Researcher: The target is a TetR family transcriptional regulator from Megasphaera: MTKGEETKEKIIRQAAGLFWAKGYTATGVQDVLTAAGVTKGSFYFYFKSKKDVGFAAADFYETQVLGMMEGFAAREGTWESFIRSVVSVMIEEAEAGHFYGCPFSVLGMEIAFTEPDLAKAFLQGLEKIRALFQKVLLRSGIAEGQAESASRFLMTAYEGYLLQYRLSKDIQWLRSMRDDLAGMKLSASRP

The starting nanobody, numbered sequentially, is: QVQLVESGGGLVQVGGSLRLSCVVSGSDFINVGTGWYRQAPGKRREMVADISFLWSIKYAGSVKGRFTISRDNAKKTSYLQMNNVKPEDTGVYYCRLFSSDGYWGQGTQVTVSS

Here is the predicted structure of the unmutated complex.
Amino acid sequence: MTKGEETKEKIIRQAAGLFWAKGYTATGVQDVLTAAGVTKGSFYFYFKSKKDVGFAAADFYETQVLGMMEGFAAREGTWESFIRSVVSVMIEEAEAGHFYGCPFSVLGMEIAFTEPDLAKAFLQGLEKIRALFQKVLLRSGIAEGQAESASRFLMTAYEGYLLQYRLSKDIQWLRSMRDDLAGMKLSASRP
Amino acid sequence: QVQLVESGGGLVQVGGSLRLSCVVSGSDFINVGTGWYRQAPGKRREMVADISFLWSIKYAGSVKGRFTISRDNAKKTSYLQMNNVKPEDTGVYYCRLFSSDGYWGQGTQVTVSS
Repeated sequence: MTKGEETKEKIIRQAAGLFWAKGYTATGVQDVLTAAGVTKGSFYFYFKSKKDVGFAAADFYETQVLGMMEGFAAREGTWESFIRSVVSVMIEEAEAGHFYGCPFSVLGMEIAFTEPDLAKAFLQGLEKIRALFQKVLLRSGIAEGQAESASRFLMTAYEGYLLQYRLSKDIQWLRSMRDDLAGMKLSASRP
Repeated sequence: QVQLVESGGGLVQVGGSLRLSCVVSGSDFINVGTGWYRQAPGKRREMVADISFLWSIKYAGSVKGRFTISRDNAKKTSYLQMNNVKPEDTGVYYCRLFSSDGYWGQGTQVTVSS
């Protein structure tokens, strides 16, 4: 990795963390300069605007979150074991004081009507998570004709728990999330 | 199975610098946050710096501006760069994974001399 790429990645990581913790709108370029330890000139060499950094942050979270989930999907044989592993990472991050909810929905929701093109990048991250849920459900034996709707329901519940955690900061929402999503009955038909 | 090995400790003069390393094996490092803790003689083990899997970073107030935590996912290594060290930085430094199982290294001694 070149020295220039290290600097660019440092800017992205610091900006992404600030956006996630305190909000996109509340984070100025100066905050990013300070956090990354870079000059204004160095920042503008890589990024034309805060919005350009916003797109890079969306890509960063997509890469990190999907990379984690795909790793568990490759190792876990069932939906239950997969989702327990995923949520256990969140619980551990929250216990360390490093978890602020879902970065995609948190940021996408804030800017949905003011920066719709950037919000779409965060929405694409959510869709990729849903698609991965669908893939894991299929391998776990959910019927092909029902896996998409099951994945949409689970994605909705997933986001609902993370919203409650972000608002309350009560880690019991994450513990309930792990048990409830893992134990959810997703039968193909109802009596 | 999971093993954390700290290195880089030793004797350093007041105002000097030292870099600690923690190599992790037997874990899914890229999905786990890491932290550095320290313990001075007769005191409780205290947090120094944490870095999450998503690169959220926190520092204890006493080291903010002087210490820098980082990670290298390819090498499965966590780093603590200690600059402008003070006598109160003396202690055993422990690497930790963010994990329900609570994995810790054996520690590395840092001694700041005047």

Modeller: All structures and binding outcomes here are computed predictions, not measurements.

Researcher: Should the binder take aspartate 28 to glutamate with serine 99 to threonine? In CDR1, Asp28 forms a salt bridge with target Arg75; in CDR3, Ser99 grazes target Glu92.

Modeller: No; the pair seems to undermine predicted binding, so the starting design remains the parent sequence. Both contacts survive, but binder Phe98 leaves target His98. Neither mutation can be blamed individually.

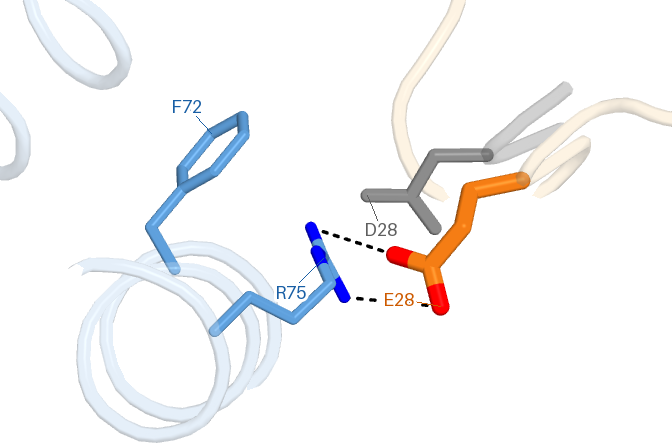
Aspartate 28 to glutamate beside Phe72 and Arg75, with the old side chain gray, the new one orange and target residues blue. In every panel, a dashed line is a polar contact in that particular model; the description keeps to bonds found in a majority of the models.

Researcher: How does serine 99 to glutamate alone change affinity?

Modeller: It probably lowers it in the model. Glu99 finds no lasting partner, binder Phe98 leaves target His98, and binder Ser100 loses its backbone hydrogen bond to target Glu92. In this pose, the two glutamates may repel.

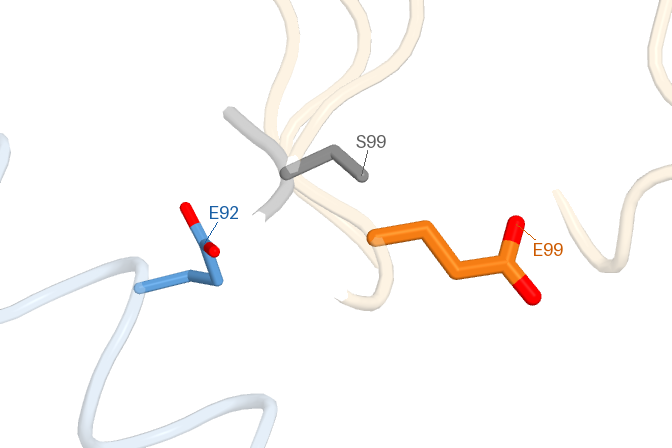
Serine 99 to glutamate, with target Glu92.

Researcher: Would aspartate 28 to arginine, reversing the charge facing target Arg75, loosen the hold?

Modeller: No, the predicted hold is about unchanged, and the parent sequence stays. Arg28 packs against target Phe72, and hydrogen bonds appear elsewhere, perhaps offsetting the lost salt bridge.

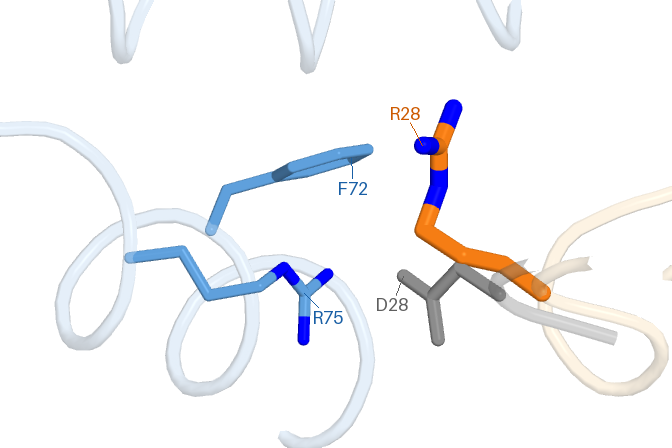
Aspartate 28 to arginine, with target Phe72 and Arg75.

Researcher: Summarise the consequence of serine 52 to histidine. This CDR2 serine hydrogen-bonds to target Glu93 and rests against target His98.

Modeller: Greatly reduced predicted binding. No reliable binding pose emerges, possibly because a ring cannot fit where the small serine sits.

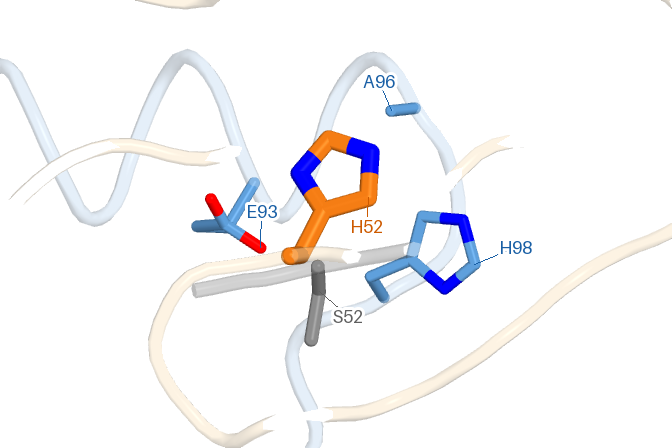
Serine 52 to histidine, with target Glu93, Ala96 and His98.

Researcher: Is a variant with serine 52 to threonine, phenylalanine 53 to asparagine and lysine 58 to glutamine better or worse? Also in CDR2, Phe53 packs against target Gln64, Met68, Val89 and Glu93, while Lys58 touches target His98 and hydrogen-bonds to the Gly97 backbone.

Modeller: Far worse; predicted binding drops sharply, again without a trustworthy pose. Losing the aromatic ring could be costly, but this round cannot separate the three mutations.

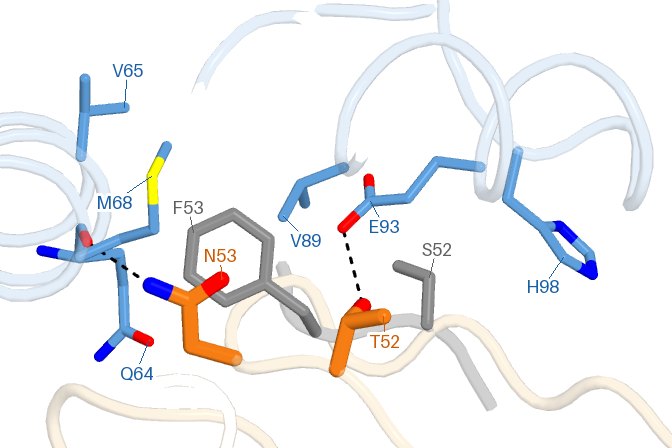
Phenylalanine 53 to asparagine and serine 52 to threonine, with target Gln64, Met68, Val89, Glu93 and His98.

Researcher: Is aspartate 50 to tyrosine with lysine 58 to glutamine neutral? Both original CDR2 residues lie against target His98.

Modeller: No, it's predicted to be detrimental. Tyr50 hydrogen-bonds to target Glu93, but Gln58 misses the Gly97 backbone. Binder Ser52 loses both its contacts, and binder Ser56 its backbone bond to His98. The grip on this target loop appears disturbed.

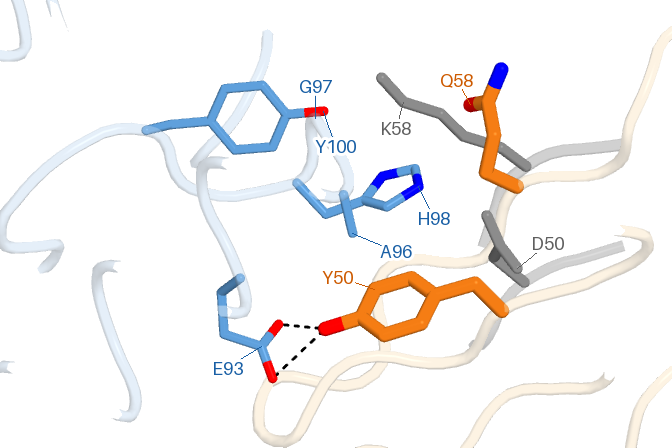
Lysine 58 to glutamine and aspartate 50 to tyrosine, with target Glu93, Gly97 and His98.

Researcher: Should lysine 58 to asparagine go in alone, at that contact with target Gly97 and His98?

Modeller: No; it seems to undermine predicted binding severely. Asn58 still touches His98 but, like glutamine, lacks the Gly97 bond. Lysine's reach and positive charge probably suit that backbone.

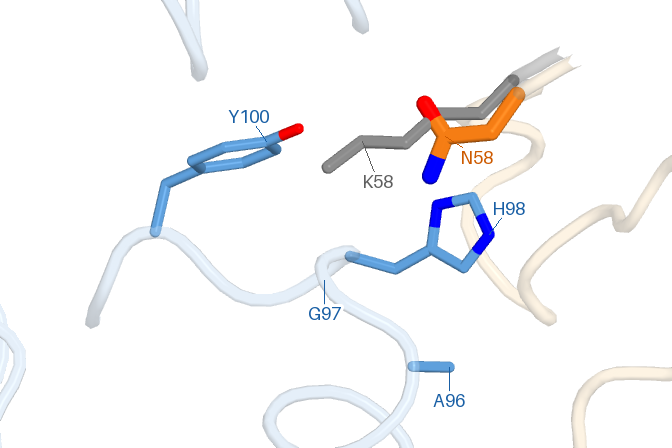
Lysine 58 to asparagine, with target Ala96, Gly97, His98 and Tyr100.

Researcher: How do phenylalanine 98 to threonine and serine 100 to phenylalanine change affinity? In CDR3, Phe98 packs against target Ala96 and His98, and the Ser100 backbone bonds to target Glu92.

Modeller: They probably lower predicted affinity. Thr98 only brushes target Glu93 and Ala96, and Phe100 makes no stable contact. The new ring apparently cannot replace what is lost.

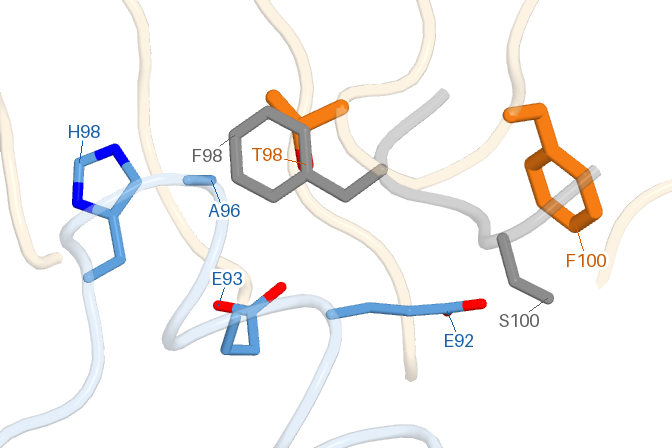
Phenylalanine 98 to threonine and serine 100 to phenylalanine, with target Glu92, Glu93, Ala96 and His98.

Researcher: Would serine 56 to threonine loosen the hold? This CDR2 serine touches target His98, hydrogen-bonding through both backbone and side chain.

Modeller: No, it tightens the predicted hold and becomes the parent sequence. Thr56 keeps those bonds and also packs against target Trp20, plausibly through its extra methyl group. Binder Asp50 gains a hydrogen bond to His98.

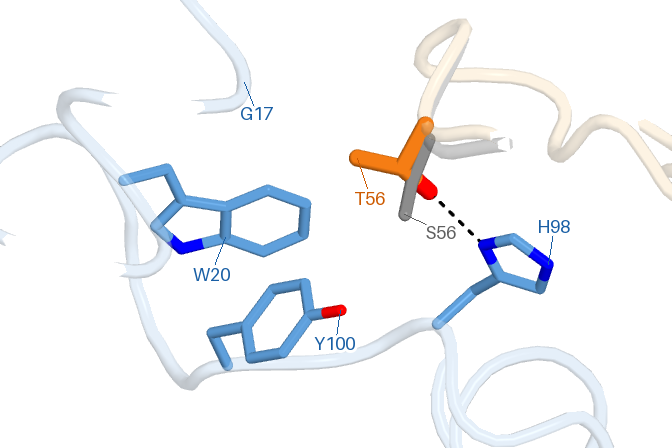
Serine 56 to threonine, with target Gly17, Trp20, His98 and Tyr100.

Researcher: Summarise aspartate 101 to arginine, at a CDR3 position without steady target contact.

Modeller: Enhanced predicted binding, so it joins the parent sequence. Arg101 has no steady partner either, and binder Asp50 loses its new bond, so contacts don't explain the gain. Positive charge might suit the target's acidic Glu92 and Glu93 from a distance.

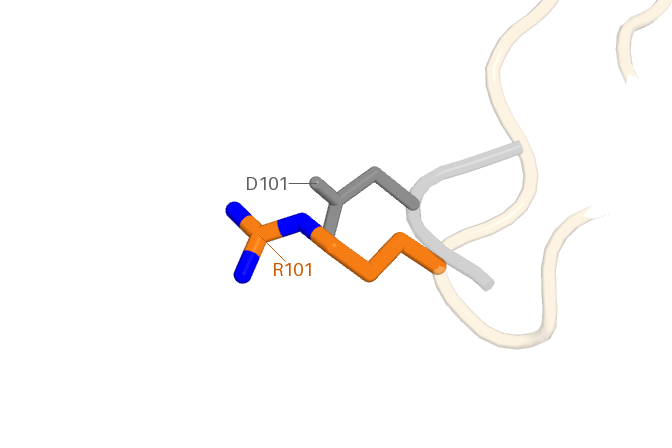
Aspartate 101 to arginine, with no target residue close enough to draw.

Researcher: Is a variant with valine 32 to leucine, tryptophan 55 to tyrosine and serine 100 to alanine better or worse? Val32 in CDR1 has no steady contact, Trp55 in CDR2 packs against target Arg13 and Phe60, and Ser100 now skims target Glu92 and Glu95.

Modeller: Worse; predicted binding drops. Tyr55 keeps both partners, Leu32 finds none, and Ala100 skims Glu92. Binder Phe98 loses a contact with target Glu93, but no clear cause stands out.

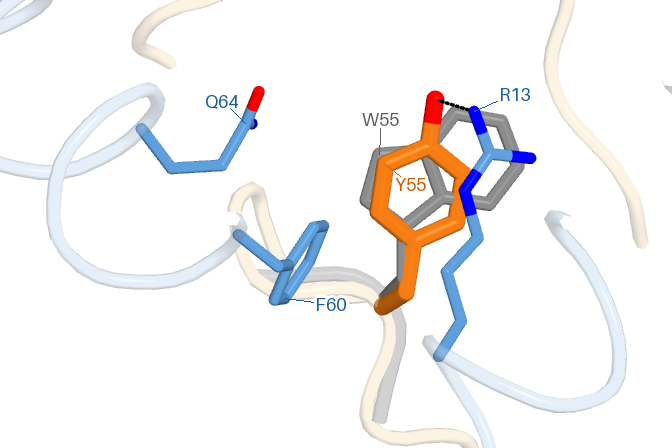
Tryptophan 55 to tyrosine, with target Arg13, Phe60 and Gln64.

Researcher: Is tryptophan 55 to tyrosine neutral when combined with serine 99 to glutamate and glycine 102 to serine? Ser99 still grazes target Glu92, and Gly102 in CDR3 has no regular partner.

Modeller: No, the trio is predicted to be beneficial and enters the parent sequence. Tyr55 adds target Gln64, Glu99 forms a salt bridge with target Arg75, and Ser102 hydrogen-bonds to Glu92. Binder Phe53 moves from target Met68 and Val89 to Trp20. The binder seems to settle differently, which may explain why Glu99 now finds a partner, though no single mutation earns the credit.

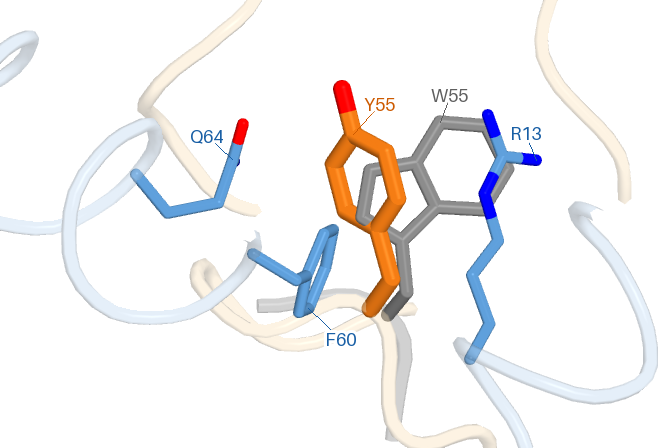
Tryptophan 55 to tyrosine, with target Arg13, Phe60 and Gln64.

Researcher: Should asparagine 31 to aspartate go in? This CDR1 asparagine hydrogen-bonds to the target's Thr63 backbone and packs against Gly67 and Met68.

Modeller: No; predicted binding falls steeply. Asp31 keeps only Met68, binder Ile30 loses its backbone bond to target Gln64, and binder Phe53 leaves target Trp20. Aspartate cannot donate a hydrogen bond to a backbone carbonyl as asparagine can, which may unseat the loop.

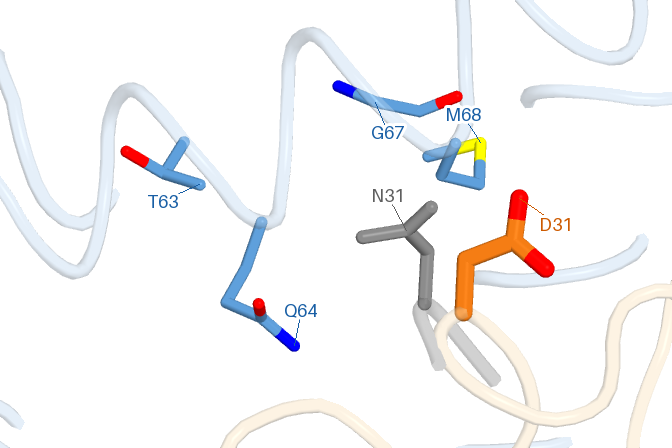
Asparagine 31 to aspartate, with target Thr63, Gln64, Gly67 and Met68.

Researcher: How do phenylalanine 53 to tyrosine and threonine 56 to alanine change affinity? Phe53 now packs against target Trp20, Glu93 and Phe99, with backbone bonds to Gln64 and Glu93. Thr56 touches target Gly17 and Trp20.

Modeller: They probably raise predicted affinity, and both join the parent sequence. Tyr53 keeps all those contacts, while Ala56 nestles against target Trp20 and Tyr100. A methyl group may suffice between those rings, but the two contributions are inseparable.

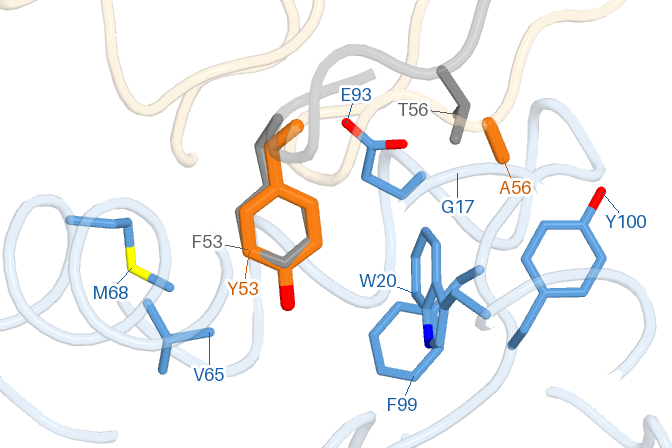
Phenylalanine 53 to tyrosine and threonine 56 to alanine, with target Gly17, Trp20, Glu93, Phe99 and Tyr100.

Researcher: Would serine 100 to alanine loosen the hold? Ser100 now lies against target Phe72 and Ser85.

Modeller: No, the predicted hold is essentially unchanged, so serine stays. Alanine keeps both contacts, suggesting the hydroxyl adds little.

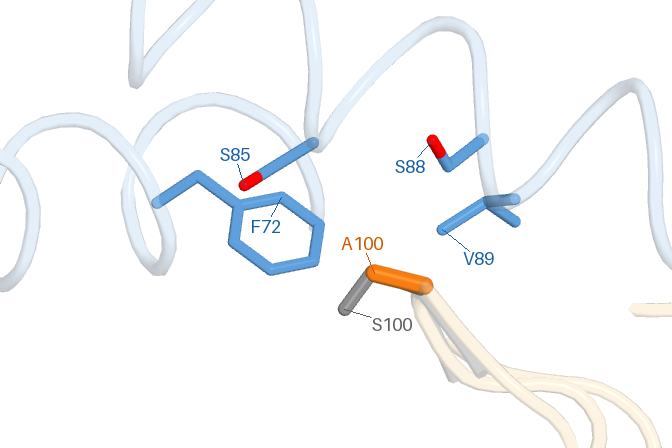
Serine 100 to alanine, with target Phe72, Ser85, Ser88 and Val89.

Researcher: Which design is best overall?

Modeller: The one carrying Tyr53, Tyr55, Ala56, Glu99, Arg101 and Ser102, predicted to bind far better than the start, with a confidently modelled interface: QVQLVESGGGLVQVGGSLRLSCVVSGSDFINVGTGWYRQAPGKRREMVADISYLYAIKYAGSVKGRFTISRDNAKKTSYLQMNNVKPEDTGVYYCRLFESRSYWGQGTQVTVSS

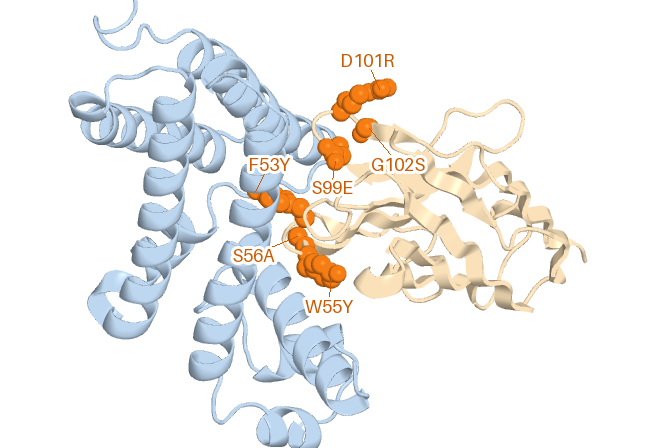
The final complex, with the target pale blue, the binder pale orange and side chains differing from the start as orange spheres.

Researcher: What does this target want from a binder?

Modeller: The predictions favor a CDR2 that covers the target's aromatic residues: a ring at binder position 53 against Trp20 and Phe99, Leu54 against Trp20 and Tyr61, a ring at 55 against Arg13 and Phe60, and a small, methyl-bearing residue at 56. Binder Asp50, Ser52, Lys58 and Phe98 surround target His98, with the lysine reaching the Gly97 backbone.

In CDR1, they favor Asn31 bonding to target Thr63. Binder Asp28 and Glu99 pair with target Arg75, although position 28 tolerates arginine, and binder Arg96 and Ser102 engage target Glu92. Serine or alanine suits position 100, and arginine is preferred to aspartate at 101.

They argue against bulk at 52, shorter neutral residues at 58 and aspartate at 31. Glutamate at 99 looks useful only where the pose lets it reach target Arg75.